# Antibody side chains against a bacterial antibiotic biosynthesis monooxygenase

The starting design is an antibody Fv, a pair of heavy and light variable domains, that sits across a mostly helical face of a bacterial antibiotic biosynthesis monooxygenase.

Target sequence: MTIDRGILALLEAKPGKGEELAAFLEQGRALAAAEEGTVTWYAFKVSDTTYGIFDTFANEDGRQAHLTGAIPTALGNVAPDLLATDPDIRPVDVIAVK

Starting design: VH: QVQLQQSDAELVKPGASVKISCKASGYNFTKNVYHWVKQKPEQGLEWIGYILPYFDIIKYNEKFKGKATLTADKSSSTAYMQLNSLTSEDSAVYFCKMQPRGYWGQGTTLTVSS VL: DIVMTQSQKFMSTSLGNRVSVTCKASQNVFFLLAWFQQKPGQSPKTLIYSATKRKSGVPDRFTGSGSGTDFTLTINNVQSEDLAEYFCQQFFKTPHTFGGGTKLEIK

The predicted pose of the binder on its target:
């Protein structure tokens, strides 16, 4: 199985909402585990207000299913309360995996 | 403020096609997911499908494949649903709904009458 | 397809009472459940998203609870304007299916 593509999502929390965003991202783990086409999934914290998700896929079908799946749907519902700006969603090509 | 304005009610004959519009305002059109929902009296609500214009992703309820075609025009911030080969079973109110935040359009009544 | 069941099609209550509308999923939908209110002649209005989160502008007498397969919308201190039909919908997997609805009558 070749892991050759991913998505980097950057999330900017509203002031004071960082911990709440982190708790939401923890809930996303169970949703990601249920996604057959998602090979790896990481939620991470950069700073008190900057968070992100990095995930990888073996094919485009898996990436497209993720982009419109349960996690972005749930994120969209909480975004008005938690995010300062729209999520910054970047499809990526994976250059190397160990 | 987000608003979803749907096209006016339609009265059409069996066998025709109709294209219902859903114009979004007050937010970035392409980054949102636009859902379509059918409501018939006494039969409840049925999910038809969605379109995500930013990535050109379209998903259909299998029940509506071949019946419905979803498109979007990014320049006019408008999502469309075309319904083909109309029969009386297609008479319903059709809603568009935006994700995120769950805003609904006002509905478009379609009457298919011989 | 995930079947969403609202076992009570009709409910009747009096002003000021507390009512609970239930919704059961045929398989785990986690917290990906929303509740809608539809008044006669109007489009649906989102009340609750993510099972428990009240949408901005919705009175706090509306609360959502549950996760997994069993979900409840509770209306405290029922008001006359709460006369409506209430639907659940899951958005965990396509097709994003709805419950059959529960019509609330105010005596």
């Amino acid at each position: 199985m070749t892991i050759d593509r991913g998505i980097l999502a950057l999330l900017e929390a509203k002031p004071g909402k960082g911990e709440e965003l982190a708790a939401f991202l923890e809930q996303g783990r169970a949703l990601a585990a249920a996604e057959e086409g998602t090979v790896t999934w990481y939620a991470f914290k950069v700073s008190d207000t900057t968070y992100g998700i990095f995930d990888t896929f073996a094919n485009e079908d898996g990436r497209q299913a993720h982009l419109t799946g349960a996690i972005p749907t749930a994120l969209g519902n909480v975004a008005p309360d938690l995010l300062a700006t729209d999520p910054d969603i970047r499809p990526v090509d994976v250059i190397a995996v160990k | 403020q987000v608003q979803l304005q749907q096209s006016d009610a339609e009265l059409v004959k069996p066998g025709a096609s109709v294209k219902i519009s859903c114009k979004a305002s007050g937010y970035n059109f392409t980054k949102n997911v636009y859902h379509w929902v059918k409501q018939k009296p006494e039969q409840g609500l049925e999910w038809i499908g969605y379109i995500l214009p930013y990535f050109d992703i379209i998903k259909y309820n299998e029940k509506f494949k071949g019946k419905a075609t979803l498109t979007a025009d990014k320049s006019s911030s408008t999502a469309y649903m075309q319904l083909n080969s109309l029969t009386s079973e297609d008479s319903a109110v059709y809603f568009c709904k935006m994700q995120p935040r769950g805003y609904w359009g006002q509905g478009t009544t379609l009457t298919v009458s011989s | 397809d995930i079947v969403m069941t609202q076992s009570q099609k009709f409910m009747s209550t009096s002003l000021g009472n507390r009512v609970s509308v239930t919704c059961k999923a045929s398989q785990n939908v986690f917290f990906l459940l929303a509740w809608f209110q539809q008044k006669p002649g109007q489009s649906p209005k989102t009340l609750i998203y993510s099972a428990t989160k009240r949408k901005s502008g919705v009175p706090d007498r509306f609360t959502g609870s549950g996760s997994g397969t069993d979900f409840t919308l509770t209306i405290n201190n029922v008001q006359s304007e709460d006369l409506a039909e209430y639907f659940c919908q899951q958005f965990f997997k396509t097709p994003h299916t709805f419950g059959g609805g529960t019509k609330l009558e105010i005596k």

Residues are numbered sequentially along each chain, and the binder's are marked heavy or light. In the CDR-L1 loop, light F30, F31 and L32 gather around target L31, while light Y49 reaches target N77 and D81. In CDR-H2, heavy Y50, L52 and I57 surround target T68, and heavy F55 lies against target L67, I89 and P91. CDR-H3 meets target G76 and P80.

Every structure and effect on binding described here is a computed estimate, presumably reasonable but never measured. Each design is built on the best one so far, called the template, and compared with it.

1. Does light F30→M reduce the binder's affinity for the target? Yes, it is predicted to reduce it. In the template, this CDR-L1 phenylalanine covers target A30, L31 and A34, a nonpolar patch on one helix. Methionine is also nonpolar, but its flexible chain may cover that patch less well than a broad ring. The variant cannot be placed reliably on the target, so its contacts are unknown. The starting design remains the template.

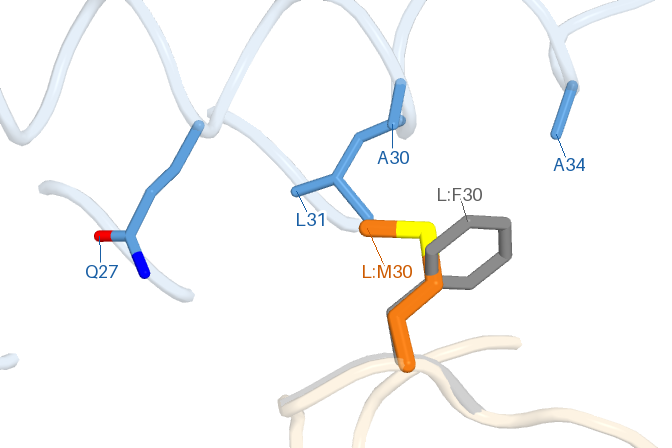
Light F30→M is laid onto the template's pose near target Q27, A30, L31 and A34, with the old side chain gray, the new one orange and target residues blue. Each close-up shows one of several predicted models, with close polar atoms joined by dashes; some don't hold up in repeat predictions, and the text doesn't count them.

2. If the light F30→L variant were made, would it lose grip on the target? Yes, its grip is expected to loosen greatly. Again there is no trustworthy pose to show what becomes of the contacts with target A30, L31 and A34. With two aliphatic replacements faring poorly, hydrophobicity alone seems insufficient here, and the phenylalanine stays.

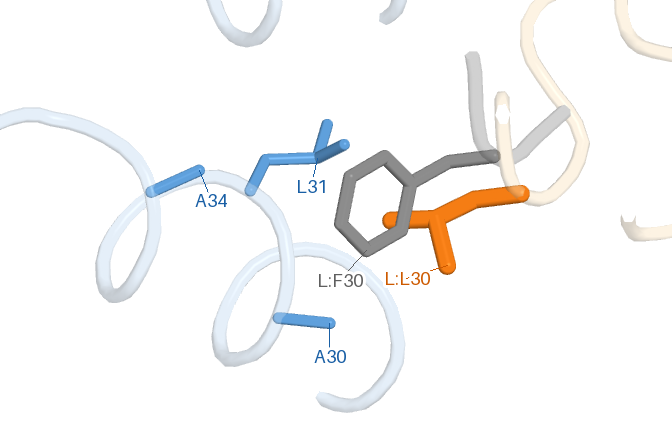
Light F30→L is shown beside target A30, L31 and A34.

3. Could heavy P100→K together with light S50→N boost binding? Yes, the predicted boost is large. In CDR-L2, the serine only grazes target N77, whereas the longer asparagine hydrogen-bonds to N77 and to the backbone of target A74, against which it also rests. In CDR-H3, the proline's contact with target G76 goes, and the lysine finds no stable partner. Light F31 gains target F24, and light F30 loses target A34. The amide's hydrogen bonds offer a plausible explanation, but the credit cannot be divided between the two changes. Both enter the template.

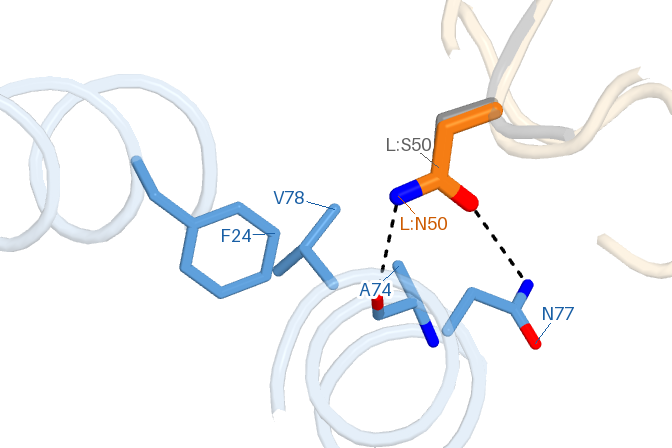
Light S50→N is shown with target F24, A74, N77 and V78.

4. Do heavy L52→Y and light F91→I reduce affinity? No, they leave the computed affinity about as it is. The tyrosine leans on target T68 as the leucine does. In CDR-L3, the isoleucine keeps target T73 but gives up A74. Elsewhere, light F30 regains target A34 and light F92 reaches target A70, while heavy Y50 loses a hydrogen bond to the backbone of target T68. Gains and losses may cancel, and neither change is kept.

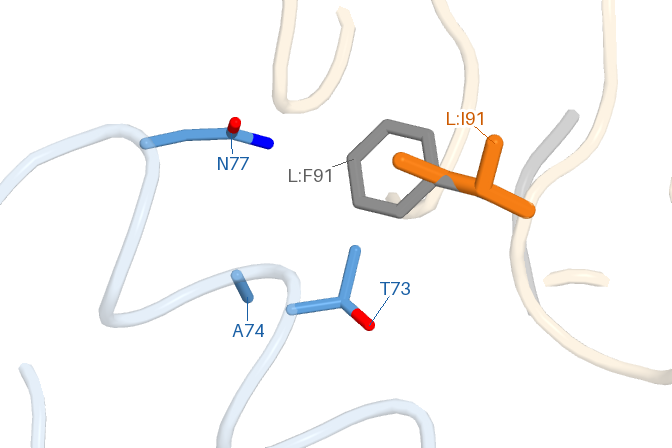
Light F91→I is shown near target T73, A74 and N77.

5. Would a design with heavy K100→Y lose grip? Yes, its modelled grip loosens. The lysine has no lasting contact, while the tyrosine lies against target G76 and the loop residue P87. The contacts do not explain the decline, but they show that touching more of the target need not improve a design. The template keeps its lysine.

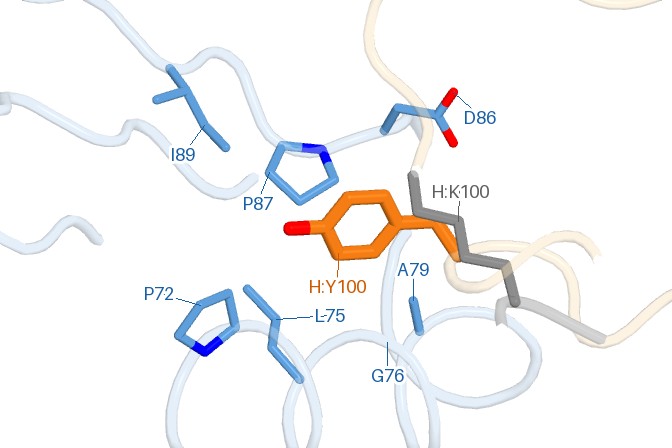
Heavy K100→Y is shown among target residues including G76, D86 and P87.

6. Could light F91→P strengthen binding? Yes, it is predicted to strengthen it. The phenylalanine touches target T73 and A74, and the proline only T73. Around it, heavy K100 gains target G76, heavy R101 gains target P80 and light F30 regains target A34. Light F92 leaves that alanine, and heavy Y50 loses its bond to the backbone of target T68. Proline restricts the backbone, so it may shape CDR-L3 in a way that seats the whole binder better. This design becomes the template.

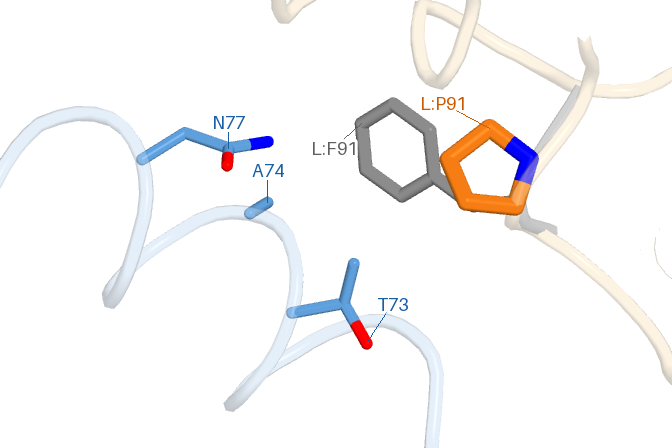
Light F91→P is shown near target T73, A74 and N77.

7. Does light V29→I lower affinity? No, predicted affinity stays about the same. Although this CDR-L1 position adjoins light F30, neither valine nor isoleucine makes a persistent contact with the target. The extra carbon appears to be tolerated without adding anything, and the template is unchanged.

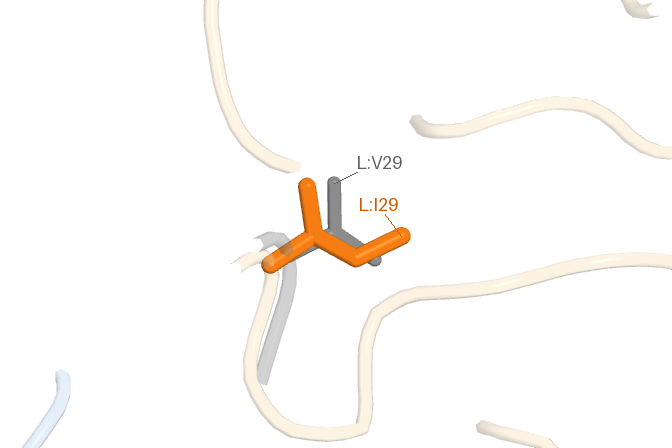
Light V29→I is shown with no target residue close enough to draw.

8. If the heavy L52→R variant were made, would its hold weaken? Yes, its computed hold weakens sharply. The leucine's packing against target T68 gives way to a hydrogen bond with the backbone of target L67. Two CDR-H2 neighbours lose contacts, heavy F55 with target P91 and heavy I57 with target L67. Light Y49 gains target V78 and a hydrogen bond to target D81, apparently too little to compensate. A long, charged side chain probably disrupts the nonpolar cluster in CDR-H2, and the leucine stays.

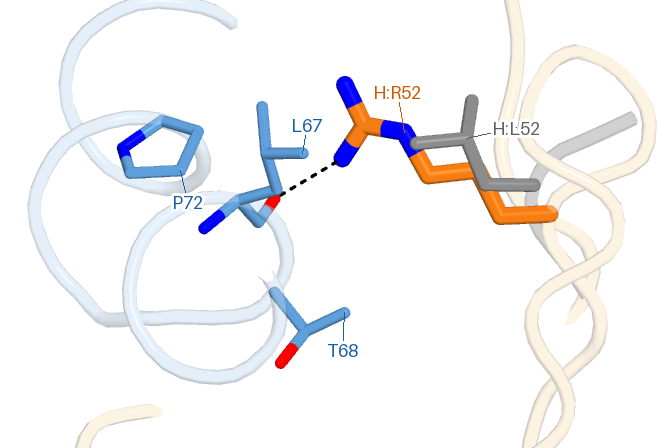
Heavy L52→R is shown with target L67, T68 and P72.

9. Could light F30→K with light N50→S boost binding? No, binding is expected to fall steeply, and the binder adopts a different pose. The lysine keeps none of the ring's contacts with target A30, L31 and A34. The serine lacks the asparagine's hydrogen bonds to target A74 and N77, and now merely brushes target Q64 and T68. Two anchors seem to go at once, though their separate costs are unknown. Both changes are dropped.

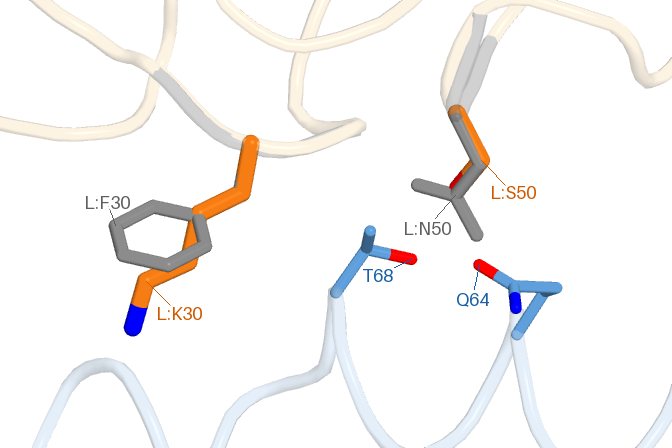
Light N50→S and F30→K are shown with target Q64 and T68, the old binder laid onto the new pose.

10. Do heavy F55→R and light Y49→H reduce affinity? No, modelled affinity is roughly unchanged. The arginine trades the ring's packing against target L67, I89 and P91 for a salt bridge with target E60, but also approaches the like charge of target R63. In the light framework, the histidine still touches target N77 without the tyrosine's bond to its backbone. Light K53 gains target D81, and heavy K100 loses target G76. These exchanges may balance, and the template stands.

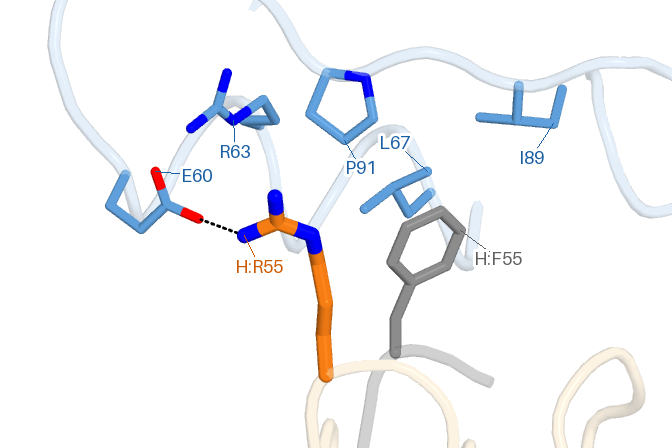
Heavy F55→R is shown with target E60, R63, L67, I89 and P91.

11. Would the binder lose grip with light F31→S? Yes, its grip is predicted to loosen. This CDR-L1 ring spans target F24, Q27 and L31 on one helix and target A74 on another. The small, polar serine holds on to none of them, so lost packing is the likely cost. The phenylalanine is retained.

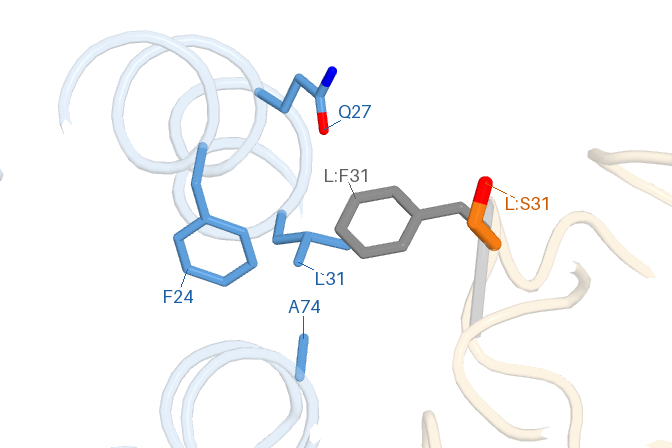
Light F31→S is shown with target F24, Q27, L31 and A74.

12. Could light Y49→Q and light F92→L enhance binding? No, computed binding stays about level. Like the tyrosine, the glutamine touches and hydrogen-bonds to target N77, though no longer through the target's backbone. In CDR-L3, the leucine only skims target L31 and A70, where the phenylalanine sits snugly. Light K53 picks up target N77 and V78, perhaps offsetting that loss, while heavy K100 leaves target G76. Neither change is carried forward.

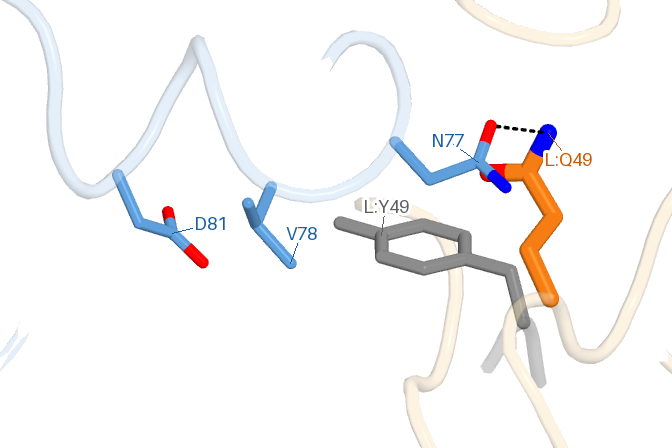
Light Y49→Q is shown beside target N77, V78 and D81.

13. Does light F92→V reduce affinity? Yes, predicted affinity drops. The phenylalanine reaches both target L31 and A70, whereas valine scarcely reaches A70, and heavy K100 again loses target G76. Valine is probably too short for this nonpolar spot. The longer leucine may do better, but its level result comes alongside a second change. The ring stays in the template.

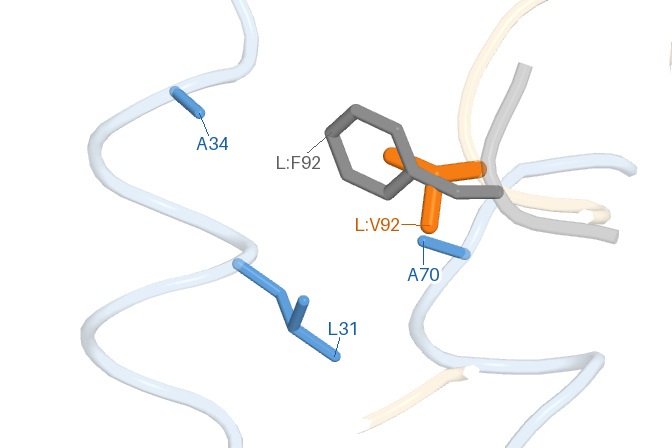
Light F92→V is shown with target L31, A34 and A70.

14. If the light Y49→L variant were made, would it lose grip? No, its grip is expected to tighten. The leucine keeps the packing against target N77 and gives up the tyrosine's hydrogen bond to that residue's backbone. That bond therefore looks dispensable, as the histidine and glutamine designs also suggest. A compact nonpolar side chain may fit more easily, although the contacts alone do not explain the gain. The change joins the template.

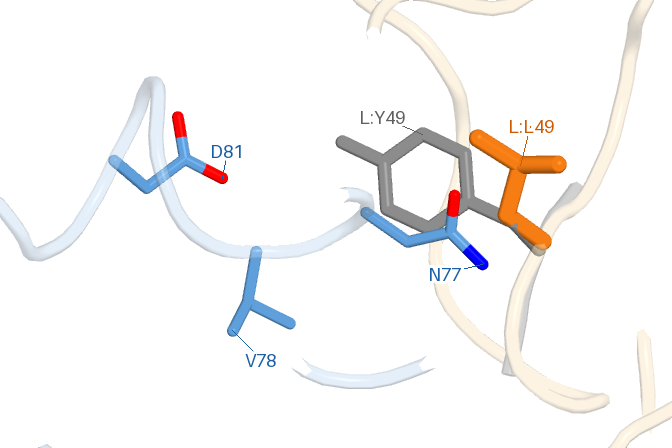
Light Y49→L is shown beside target N77, V78 and D81.

15. Could heavy L52→I boost binding? No, it is predicted to reduce it. Leucine rests against target T68, while isoleucine makes only glancing contact with target L67 and T68. The two are the same size, so branching closer to the backbone probably spoils the fit. A new hydrogen bond from heavy Y27 to target D86 and a contact between light K53 and target D81 do not make up the difference. The leucine is kept.

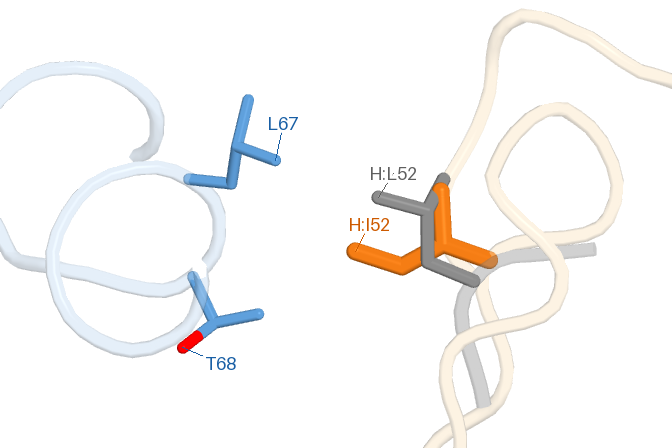
Heavy L52→I is shown with target L67 and T68.

16. Does light F31→W lower affinity? No, it leaves modelled affinity much as it is. Tryptophan retains target Q27 and L31 but not F24 and A74. Set beside the serine result, this suggests that the position needs a bulky nonpolar face, with nothing gained from a larger ring. The template keeps phenylalanine.

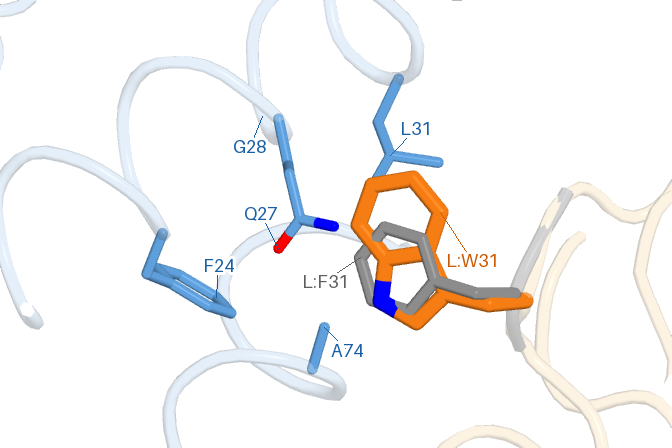
Light F31→W is shown with target F24, Q27, G28, L31 and A74.

17. Would heavy Y50→T loosen the binder's hold? No, its computed hold stays about the same. The tyrosine touches and hydrogen-bonds to target T68, while the shorter threonine has no consistent contact. Heavy K59 comes against that target residue as heavy I57 leaves it, so neighbouring side chains may rearrange enough to compensate. The change is not adopted.

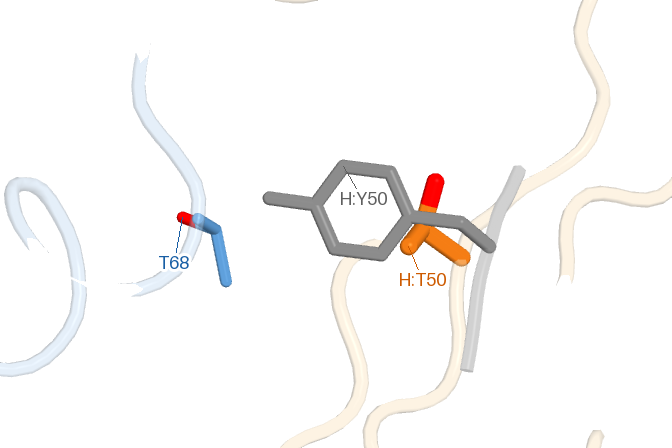
Heavy Y50→T is shown with target T68.

The best design overall is design 14, which carries heavy P100→K and light Y49→L, S50→N and F91→P. It is predicted to bind far better than the starting design, and its interface is modelled with confidence.

Final design: VH: QVQLQQSDAELVKPGASVKISCKASGYNFTKNVYHWVKQKPEQGLEWIGYILPYFDIIKYNEKFKGKATLTADKSSSTAYMQLNSLTSEDSAVYFCKMQKRGYWGQGTTLTVSS VL: DIVMTQSQKFMSTSLGNRVSVTCKASQNVFFLLAWFQQKPGQSPKTLILNATKRKSGVPDRFTGSGSGTDFTLTINNVQSEDLAEYFCQQPFKTPHTFGGGTKLEIK

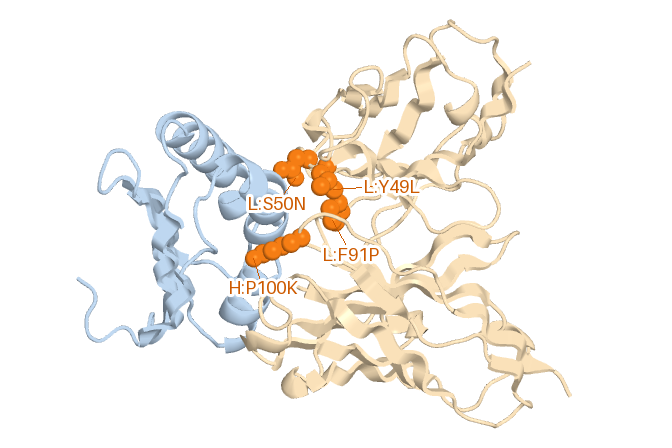
The whole final complex is shown with the target pale blue, the binder pale orange and the side chains that differ from the start as orange spheres.

Against this target, the predictions favor aromatic side chains around target L31: phenylalanine at light 30 and 92, and phenylalanine or tryptophan at light 31. Along target T73 to N77, they favor proline at light 91, leucine at light 49 and a hydrogen-bonding asparagine at light 50, whose benefit is seen only together with lysine at heavy 100. Light K53 adds a salt bridge to target D81 in the final model. At target L67 and T68, they favor leucine at heavy 52, with heavy F55 and I57 packed alongside. There appears to be more freedom at heavy 50 and light 29, and possibly at heavy 55.

The predictions argue against methionine or leucine at light 30, small side chains at light 31 and 92, arginine or isoleucine at heavy 52, tyrosine at heavy 100, and giving up light F30 and N50 together. Overall, they favor keeping the close-fitting nonpolar contacts intact and adding polar ones where that packing is left undisturbed.